Review of an antibody Fv against a flavin-nucleotide-binding protein

The Fv covered a mostly helical surface on a flavin-nucleotide-binding protein from Methanobacteriales. The site ran from a charged helix near the N terminus, across strands and a short loop carrying lysines and hydrophobic side chains, to a later helical stretch with exposed acidic residues. All structures and binding effects described here were computational predictions, not measurements.

Target sequence: MLNEEMMEVIEKERAYLATATPDGVPNVVPIGFIKPLDNKKVIIADSYMVKSRANLEKNPKVSFVVQDAARYPYQFKGTVEIFKKGEHFDAVVEWVKDVNPLAPKPKAAVVITITEIYSVKVGDKGKKIA

Starting Fv: VH: QVQLQHSGGGLEQPGGSLRISCAASGFTSSLYRTSWVRQAPGKGLQWVSTIWGEEDTIHYADSVRGRFTVSRDTSKNMVYLQMNSLRVEDTALYYCVKTEFTRVFWGQGTLVTVSS VL: DIQMTQSPATLSVSPGETVTLSCRASQSVRFDLAWYRHKAGQAPMILVSGASYRQSGAPARFSGSGYGTEFTLTITSLQSEDFAVYYCLQYITFRLTFGQGTKVEVK

Folding the sequences together gives this model.
Amino acid sequence: MLNEEMMEVIEKERAYLATATPDGVPNVVPIGFIKPLDNKKVIIADSYMVKSRANLEKNPKVSFVVQDAARYPYQFKGTVEIFKKGEHFDAVVEWVKDVNPLAPKPKAAVVITITEIYSVKVGDKGKKIA
Amino acid sequence: QVQLQHSGGGLEQPGGSLRISCAASGFTSSLYRTSWVRQAPGKGLQWVSTIWGEEDTIHYADSVRGRFTVSRDTSKNMVYLQMNSLRVEDTALYYCVKTEFTRVFWGQGTLVTVSS
Amino acid sequence: DIQMTQSPATLSVSPGETVTLSCRASQSVRFDLAWYRHKAGQAPMILVSGASYRQSGAPARFSGSGYGTEFTLTITSLQSEDFAVYYCLQYITFRLTFGQGTKVEVK
């Protein structure tokens, strides 16, 4: 699903995550702690989510783009699993603490399984690329 | 405490095979990446391969692709490098390097010598 | 590939001095930058990871800083075991890349 360039982009760039209520009210937040877990999944540390977290508990569908979408013209869509304990959770807790010991402890790890990838490049008309 | 223990190095002839391994203690997760890195005599470090992800995503340097195979046994926290069709230029000290999201761990290295 | 460039190549100093080593990446690696020390005949010793996280076992005299493409390692009050070669590596990509090293030698 994710190719090497996509995984590098997700590692290197800030992402903007879209969530929605079951009846479609959107929310968008910036994400500073995101990494690919493999070629299908990404992991997010949930330190500051409020509305997005409430949305995800009722609607697991998400989309995100990366900060430099002109250079990296990908739109990712997927579904979420939330971990409040276990190895995914422990990993994001350690990660955030290692990077910034003053940051609040994450409330959860949010794992996104990527289901679709689209081009947002000018001229590609939103074509599906995976 | 995290420790990475190597085994399996030695002397082999060109065209031969060796298997080296890296055992991790203090790790319990398959989320981490493990890389093989080597240092030939008088040279800098060279990346060889990386294995990561829940479905074992594997990448190889061009110089070893098709000859080397990485595998792992997550139940034993072991990563293996099967080196086939060995060449003299594969002579090096081989390290496993485990990277977490932030933290990095080095093994002690194991010497592989390929000579006639 | 992300090229890692260290400066200076060699640094001649006396014990007890404070030194700063530099590492530059050709592309942003954010904070996925580690520093290690390597002495001949010994395993590499990790000092700092995540640009600034001093890993367990590394002496407190080592500190790292930086983000993106510019990184430094500072060693305060050099000890005799600190005369060695120091390397940076990036691990933001699956293909690790390494600096060419800075040799810290006694004056």
């Amino acid at each position: 699903m994710l190719n090497e360039e996509m995984m590098e982009v997700i590692e290197k760039e800030r992402a903007y995550l879209a969530t929605a209520t079951p009846d479609g009210v959107p929310n968008v937040v910036p994400i500073g702690f995101i990494k690919p877990l493999d070629n299908k999944k990404v992991i997010i540390a949930d330190s500051y989510m409020v509305k997005s977290r409430a949305n995800l508990e009722k609607n697991p569908k998400v989309s995100f783009v990366v900060q430099d979408a002109a250079r990296y013209p990908y739109q990712f869509k997927g579904t979420v699993e939330i971990f409040k304990k276990g190895e995914h959770f422990d990993a994001v807790v350690e990660w955030v603490k290692d990077v910034n010991p003053l940051a609040p402890k994450p409330k959860a790890a949010v794992v996104i399984t990527i289901t679709e990838i689209y081009s947002v490049k000018v001229g590609d008309k939103g074509k599906k690329i995976a | 405490q995290v420790q990475l223990q190597h085994s399996g190095g030695g002397l082999e002839q060109p065209g031969g095979s060796l298997r080296i391994s890296c055992a991790a203690s203090g790790f319990t997760s398959s989320l981490y990446r493990t890389s093989w890195v080597r240092q030939a005599p008088g040279k800098g470090l060279q990346w060889v391969s990386t294995i990561w992800g829940e479905e074992d995503t594997i990448h190889y340097a061009d110089s070893v692709r098709g000859r080397f195979t990485v595998s792992r046994d997550t139940s034993k926290n072991m990563v293996y490098l099967q080196m086939n069709s060995l060449r003299v230029e594969d002579t090096a000290l081989y390290y496993c390097v485990k990277t977490e999201f932030t933290r990095v761990f080095w093994g002690q290295g194991t010497l592989v010598t390929v000579s006639s | 590939d992300i090229q890692m460039t260290q400066s200076p190549a060699t640094l001649s100093v006396s014990p007890g001095e404070t030194v700063t080593l530099s590492c530059r990446a050709s592309q942003s690696v954010r904070f996925d930058l580690a520093w290690y020390r390597h002495k001949a005949g010994q395993a590499p010793m990790i000092l700092v990871s995540g640009a600034s996280y001093r890993q367990s076992g590394a002496p407190a005299r080592f500190s790292g800083s930086g983000y993106g493409t510019e990184f430094t390692l500072t060693i305060t009050s050099l000890q005799s075991e600190d005369f060695a070669v120091y390397y940076c590596l990036q691990y933001i990509t699956f293909r690790l890349t390494f600096g060419q090293g800075t040799k810290v030698e006694v004056k």

Residues are numbered sequentially along each chain, not by an antibody scheme. Binder residues carry the prefix VH or VL, and those without one belong to the target.

In the starting design, which served as the first lead, VH Phe101 lay among Lys35, Leu37, Ile43, Ala91 and Trp95. CDR-H2 followed the strand and loop from Pro36 to Lys41, and CDR-L3 rested on the N-terminal helix.

The first design carried VL Tyr91Pro in CDR-L3, where the tyrosine had no consistent contact with the target. Scoring placed its predicted binding far below that of the current lead. No reliable bound arrangement emerged, and the mutation was dropped. Proline removes the aromatic ring and restricts the backbone, so it may have distorted a loop whose next residues met the target directly.

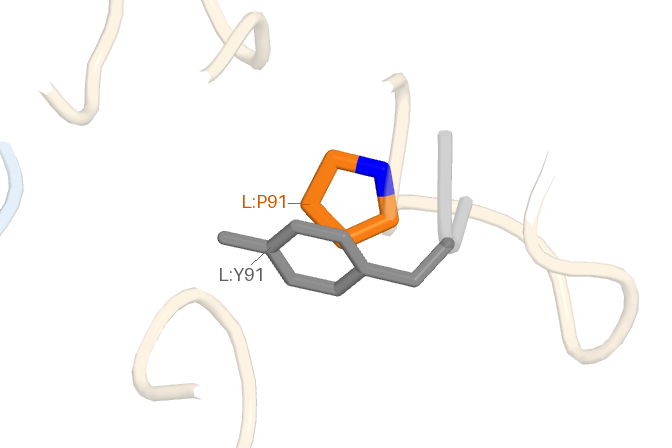
VL Tyr91Pro is shown with the old side chain in gray and the new one in orange; target residues, blue in the close-ups, are too distant to appear here. These views use one predicted model apiece and draw its polar contacts as dashes; the text counts only contacts that most of the models share.

The next design combined VH Thr28Pro, VH Ser29Ala and VH Ser30Ala in CDR-H1 with VL Ile92Val in CDR-L3. VH Ser29 had rested against Glu87 and hydrogen-bonded to it, its two neighbours had grazed the same residue, and VL Ile92 had lain against Glu11 and Lys12. Together the mutations badly hurt predicted binding and were discarded. The Fv could not be placed with confidence. A lost hydroxyl, a stiffer loop or the smaller valine could each have contributed, but their effects could not be separated.

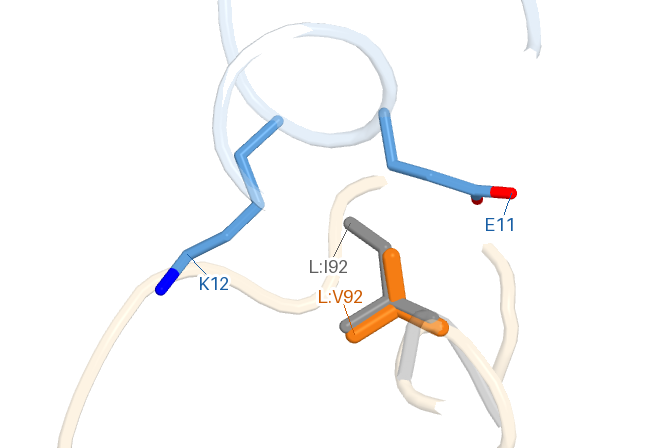
VL Ile92Val is shown beside Glu11 and Lys12, with the variant laid onto the earlier design's pose.

Another combination brought together VH Trp52Met, VL Arg30Gln, VL Tyr53Lys and VL Ile92Leu. In CDR-H2, VH Trp52 had covered Met7, Pro36, Leu37 and Asp38. In CDR-L1, VL Arg30 had touched Lys12 and hydrogen-bonded to the backbone of Glu11 and Gly32. VL Tyr53 in CDR-L2 had leaned on Asp98, and VL Ile92 on Glu11 and Lys12. The set was predicted to enhance affinity, and it became the current lead.

VH Met52 kept the contacts with Met7, Leu37 and Asp38, while new hydrogen bonds joined the backbones of VH Gly53 and Leu37 and linked VH Arg33 to the Pro36 backbone. VH Thr57 reached Met7. VL Lys53 formed a salt bridge with Asp98, and VL Leu92 added a hydrogen bond from its backbone to Lys35. Against these gains, VL Gln30 only brushed the target and VH Ser29 lost its hold on Glu87. The flexible methionine may have let CDR-H2 settle against the strand, and lysine suited an acidic partner, but no single mutation could be credited.

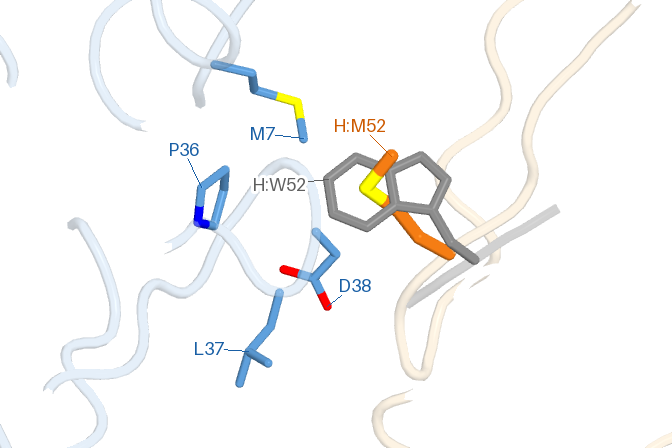
VH Trp52Met is shown with Met7, Pro36, Leu37 and Asp38.

VL Asp32Ala replaced a CDR-L1 aspartate that formed a salt bridge with Lys35. Its computed binding fell far below that of the current lead, so the aspartate stayed. The model gave no dependable placement for the variant. The likely cost was leaving Lys35, in the middle of the site, without its countercharge.

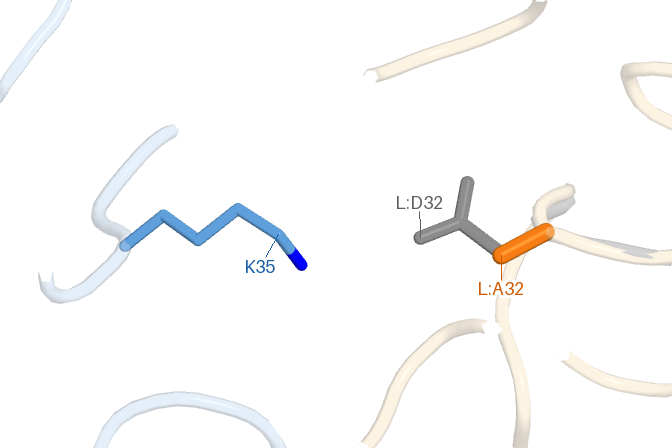
VL Asp32Ala is shown near Lys35, with the variant superimposed on the earlier design's pose.

VL Phe94Tyr added a hydroxyl to a CDR-L3 ring that sat against Glu4, Met7 and Glu8, at a residue whose backbone hydrogen-bonded to Glu11. When evaluated, it greatly hurt predicted binding and was not kept. The bound arrangement became uncertain. Perhaps the ring fitted the helix too closely to accept an extra polar group.

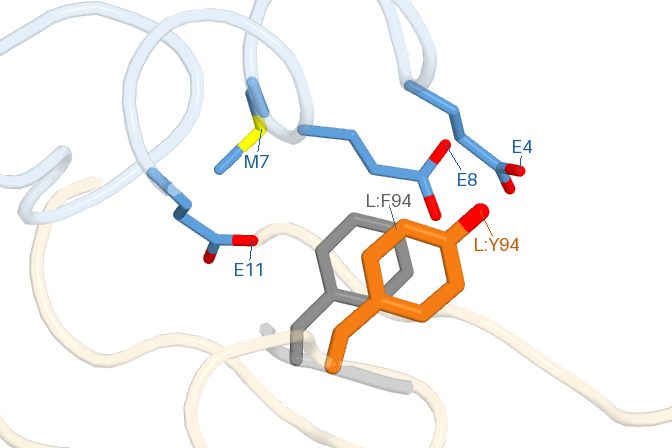
VL Phe94Tyr is shown with Glu4, Met7, Glu8 and Glu11, with the variant laid onto the earlier design's pose.

VH Thr102Val, in CDR-H3, exchanged a hydroxyl for a methyl group where the threonine had hydrogen-bonded to Asp98. In the modelled complex this was a strongly affinity-reducing change, and the current lead stood. The Fv shifted, bringing the valine against Arg71 and Tyr72 with a backbone hydrogen bond to Glu5, and contacts elsewhere with Asp38, Lys40 and Lys12 were lost. Since the two side chains are nearly the same size, the hydroxyl probably helped to hold the original orientation.

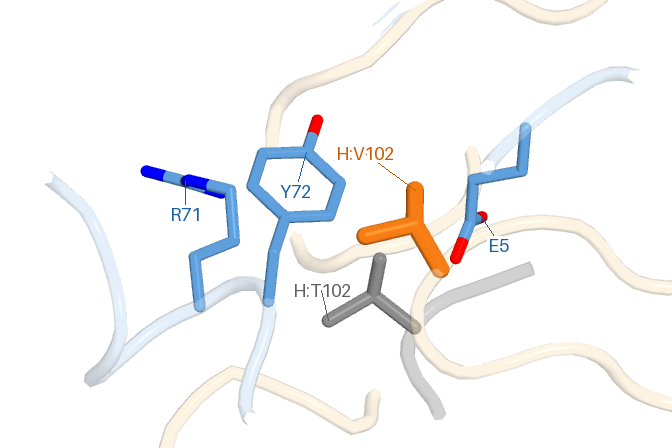
VH Thr102Val is shown with Glu5, Arg71 and Tyr72, with the old binder laid onto the new pose.

VL Thr93His altered a CDR-L3 residue that lay against Glu11 and Lys12. Scoring put it below the current lead in predicted binding, and it was set aside. The histidine touched and hydrogen-bonded to Glu8 and Glu11, and VL Gln30 gained a bond to the Glu11 backbone. However, VH His59 lost Glu4 and VH Thr57 lost Met7. The larger side chain seemed to have made local gains at the expense of the VH contacts on the same helix.

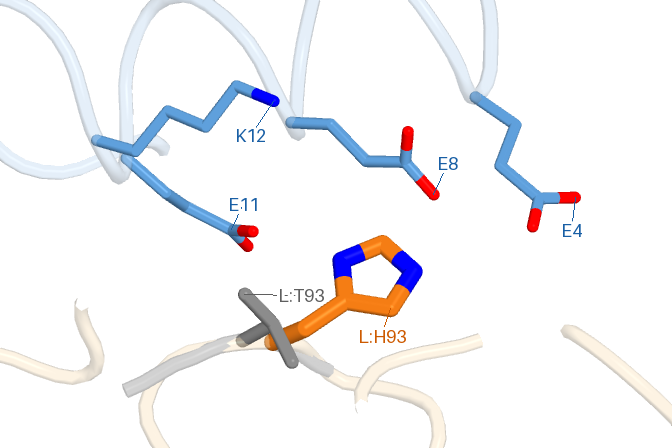
VL Thr93His is shown with Glu4, Glu8, Glu11 and Lys12.

VH Glu54Gln neutralized a CDR-H2 glutamate that was paired with Lys41. It severely hurt computed binding, and the glutamate was retained. No trustworthy complex was obtained. Glutamine has much the same shape, which suggested that negative charge near Lys40 and Lys41 mattered, whether or not one particular salt bridge was formed.

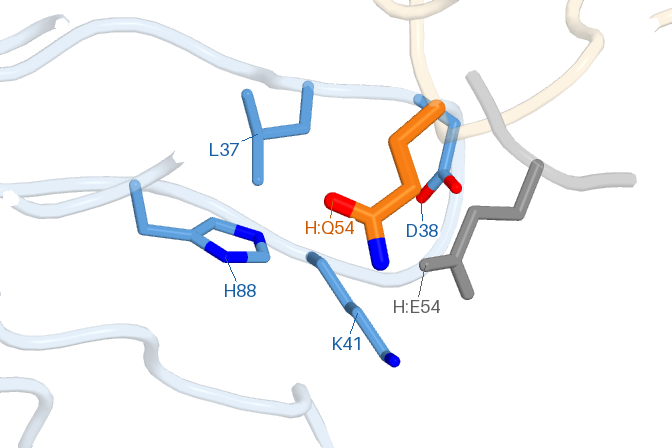
VH Glu54Gln is shown with Leu37, Asp38, Lys41 and His88, with the variant superimposed on the earlier design's pose.

Further along CDR-H2, VH Thr57Leu replaced a threonine that touched Met7, Asp38 and Asn39 and hydrogen-bonded to both the backbone and the side chain of Asn39. The mutation was predicted to reduce affinity sharply and was dropped. Leucine met the same neighbours without the hydrogen bonds. VH Met52 also lost Met7 and Asp38, and VH Glu54 lost its bridge to Lys41. A small polar residue here apparently helped to seat the whole loop.

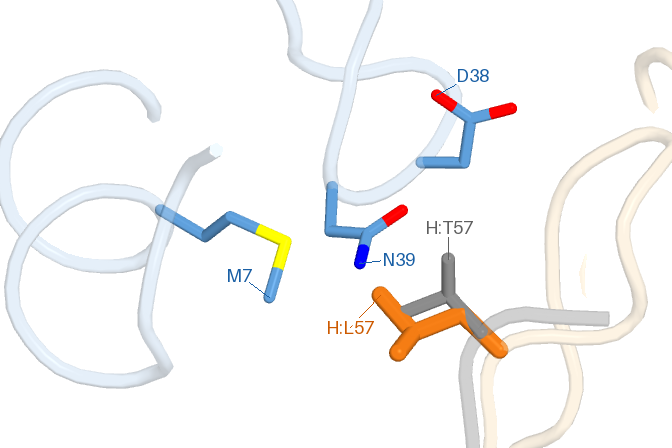
VH Thr57Leu is shown with Met7, Asp38 and Asn39.

VL Phe31Tyr added a hydroxyl to the CDR-L1 ring that rested on Val99. Its predicted binding came out above that of the current lead, which it replaced. The tyrosine still lay on Val99 and made no new contact, while the bridge from VH Glu54 to Lys41 disappeared. The contacts did not explain the gain.

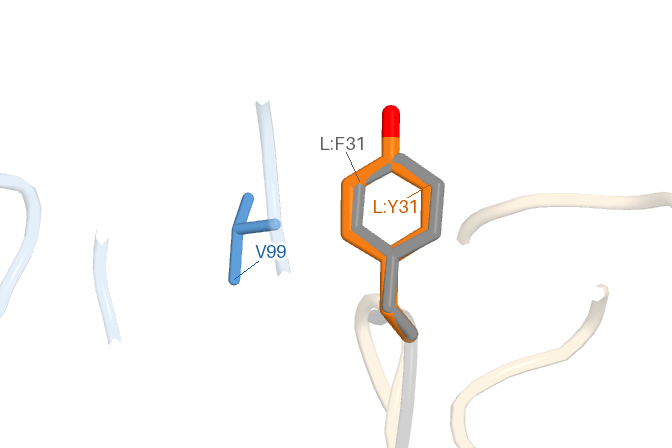
VL Phe31Tyr is shown beside Val99.

VH Glu100Ile changed a CDR-H3 residue that only grazed Ala91. It helped predicted binding and was carried forward in the current lead. Isoleucine made equally little contact with Ala91. Elsewhere, VH Glu54 regained Lys41 and VL Phe94 made contact with Met7, while VH Ser30 lost a hydrogen bond to Glu87. The glutamate had been close to Glu94 in the starting design, so relief of charge repulsion was a plausible reason.

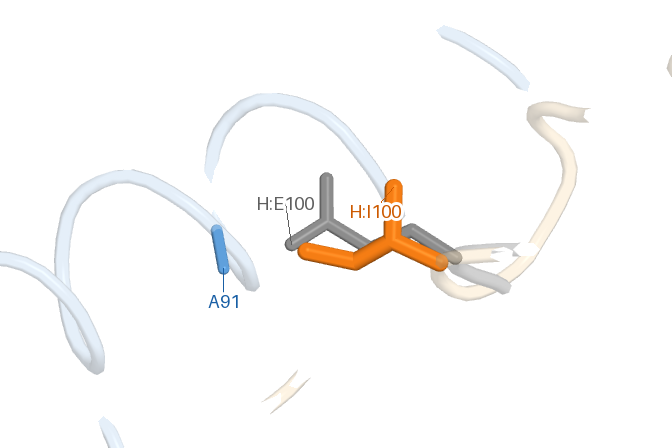
VH Glu100Ile is shown beside Ala91.

VH Arg103Leu replaced the CDR-H3 arginine that formed salt bridges with Glu94 and Asp98. In the modelled complex it was roughly affinity-neutral, and the current lead was unchanged. Leucine only skimmed Glu94, while VH Thr102 settled against Asp98. The bridges may have been worth little overall, as often happens when charged groups can interact with water instead.

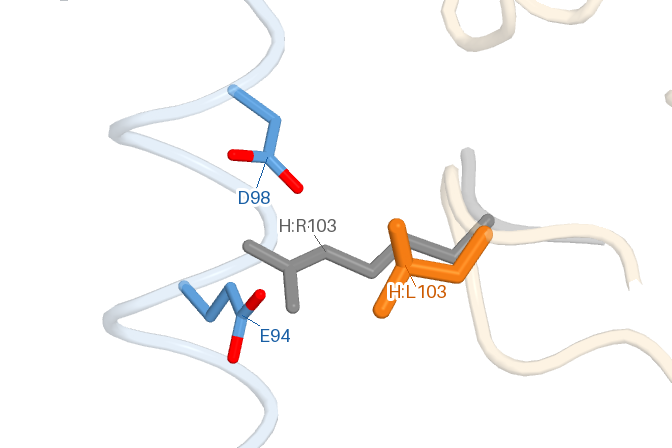
VH Arg103Leu is shown with Glu94 and Asp98.

The following design combined VH Arg103Leu with VH His59Asn, VL Lys53His and VL Leu92Ile. VH Arg103 had bridged to Glu94 and Asp98, and VH His59 in CDR-H2 had touched and hydrogen-bonded to Glu4. VL Lys53 had paired with Asp98, and VL Leu92 had contacted Glu11, Lys12 and Lys35. Scoring placed the set below the current lead in predicted binding, and it was not adopted.

VH Asn59 kept only the hydrogen bond, and VL Ile92 kept the leucine's contacts. VL His53 rested on Asp98, and VH Leu103 hardly reached either acid. VH Arg33 moved off Lys35, and VH Met52 off Leu37. Asp98 was left without a salt bridge, so losing both positive partners may have cost more than losing the arginine alone, although the other mutations could also have been responsible.

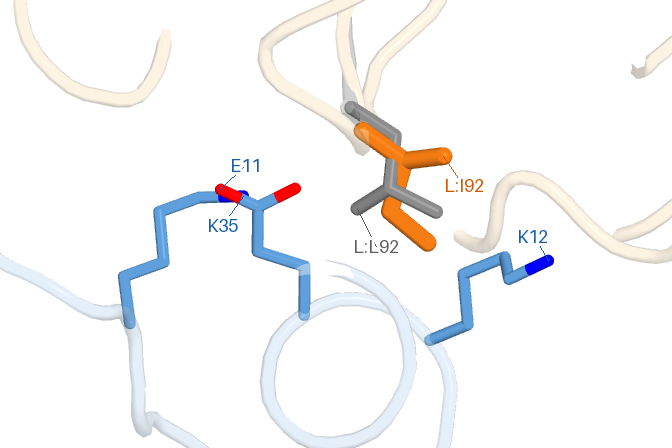
VL Leu92Ile is shown with Glu11, Lys12 and Lys35.

VH Ser29Gly removed a CDR-H1 side chain that by then only brushed Glu87. It neither clearly helped nor hurt predicted binding, and the serine stayed. Glycine made the same marginal contact, suggesting that the position contributed little in this arrangement.

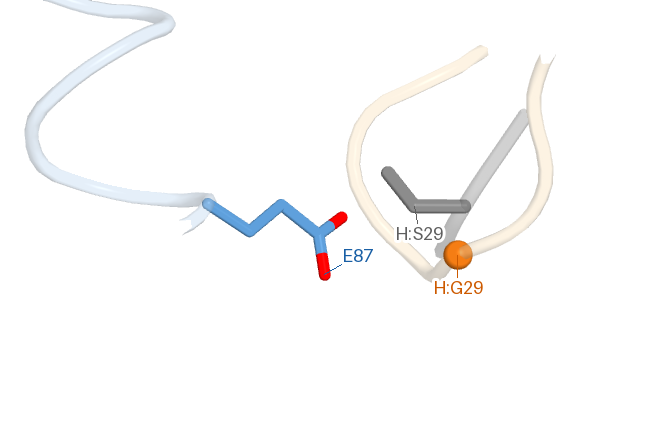
VH Ser29Gly is shown beside Glu87.

The best design overall carried VH Trp52Met, VH Glu100Ile, VL Arg30Gln, VL Phe31Tyr, VL Tyr53Lys and VL Ile92Leu. Its predicted binding was far better than that of the starting Fv, and its interface was modelled with confidence.

Final Fv: VH: QVQLQHSGGGLEQPGGSLRISCAASGFTSSLYRTSWVRQAPGKGLQWVSTIMGEEDTIHYADSVRGRFTVSRDTSKNMVYLQMNSLRVEDTALYYCVKTIFTRVFWGQGTLVTVSS VL: DIQMTQSPATLSVSPGETVTLSCRASQSVQYDLAWYRHKAGQAPMILVSGASKRQSGAPARFSGSGYGTEFTLTITSLQSEDFAVYYCLQYLTFRLTFGQGTKVEVK

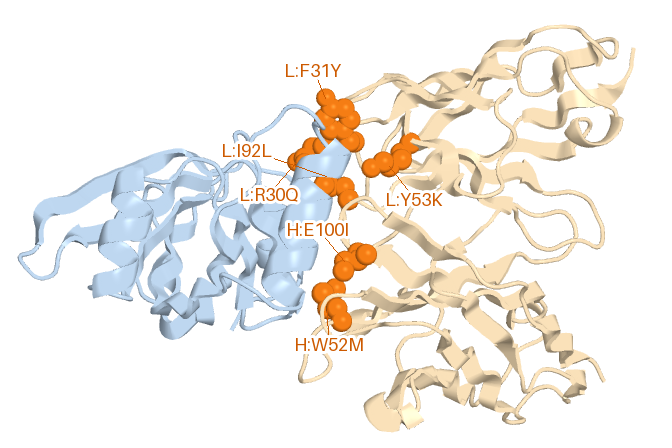
The whole final complex is shown with the target in pale blue, the binder in pale orange and the side chains that differ from the start as orange spheres.

The predictions favored a binder with a hydrophobic centre and matched charges around it. VH Phe101 filled the patch formed by Lys35, Ile43, Ala91 and Trp95, although it was never varied. The target's lysines called for acids, with VL Asp32 facing Lys35 and VH Glu54 near Lys41. Small hydrogen-bonding side chains were preferred at VH Thr57, facing Asn39, and VH Thr102, facing Asp98. The N-terminal helix was best served by VL Leu92, a compact VL Thr93 and the plain ring of VL Phe94. Along the later helical stretch, the models favored tyrosine at VL position 31, uncharged isoleucine at VH position 100 and probably a positive partner for Asp98. VH Met52, VL Lys53 and VL Leu92 were supported only in combination, while VH Ser29 and VH Arg103 each tolerated a single replacement.

The predictions argued against neutralizing VL Asp32 or VH Glu54, making VH Thr57 or VH Thr102 hydrophobic, putting proline at VL position 91, or enlarging VL Thr93 or VL Phe94. Chemical similarity was a poor guide on this surface: the same added hydroxyl improved predicted binding beside Val99 and greatly weakened it against the N-terminal helix.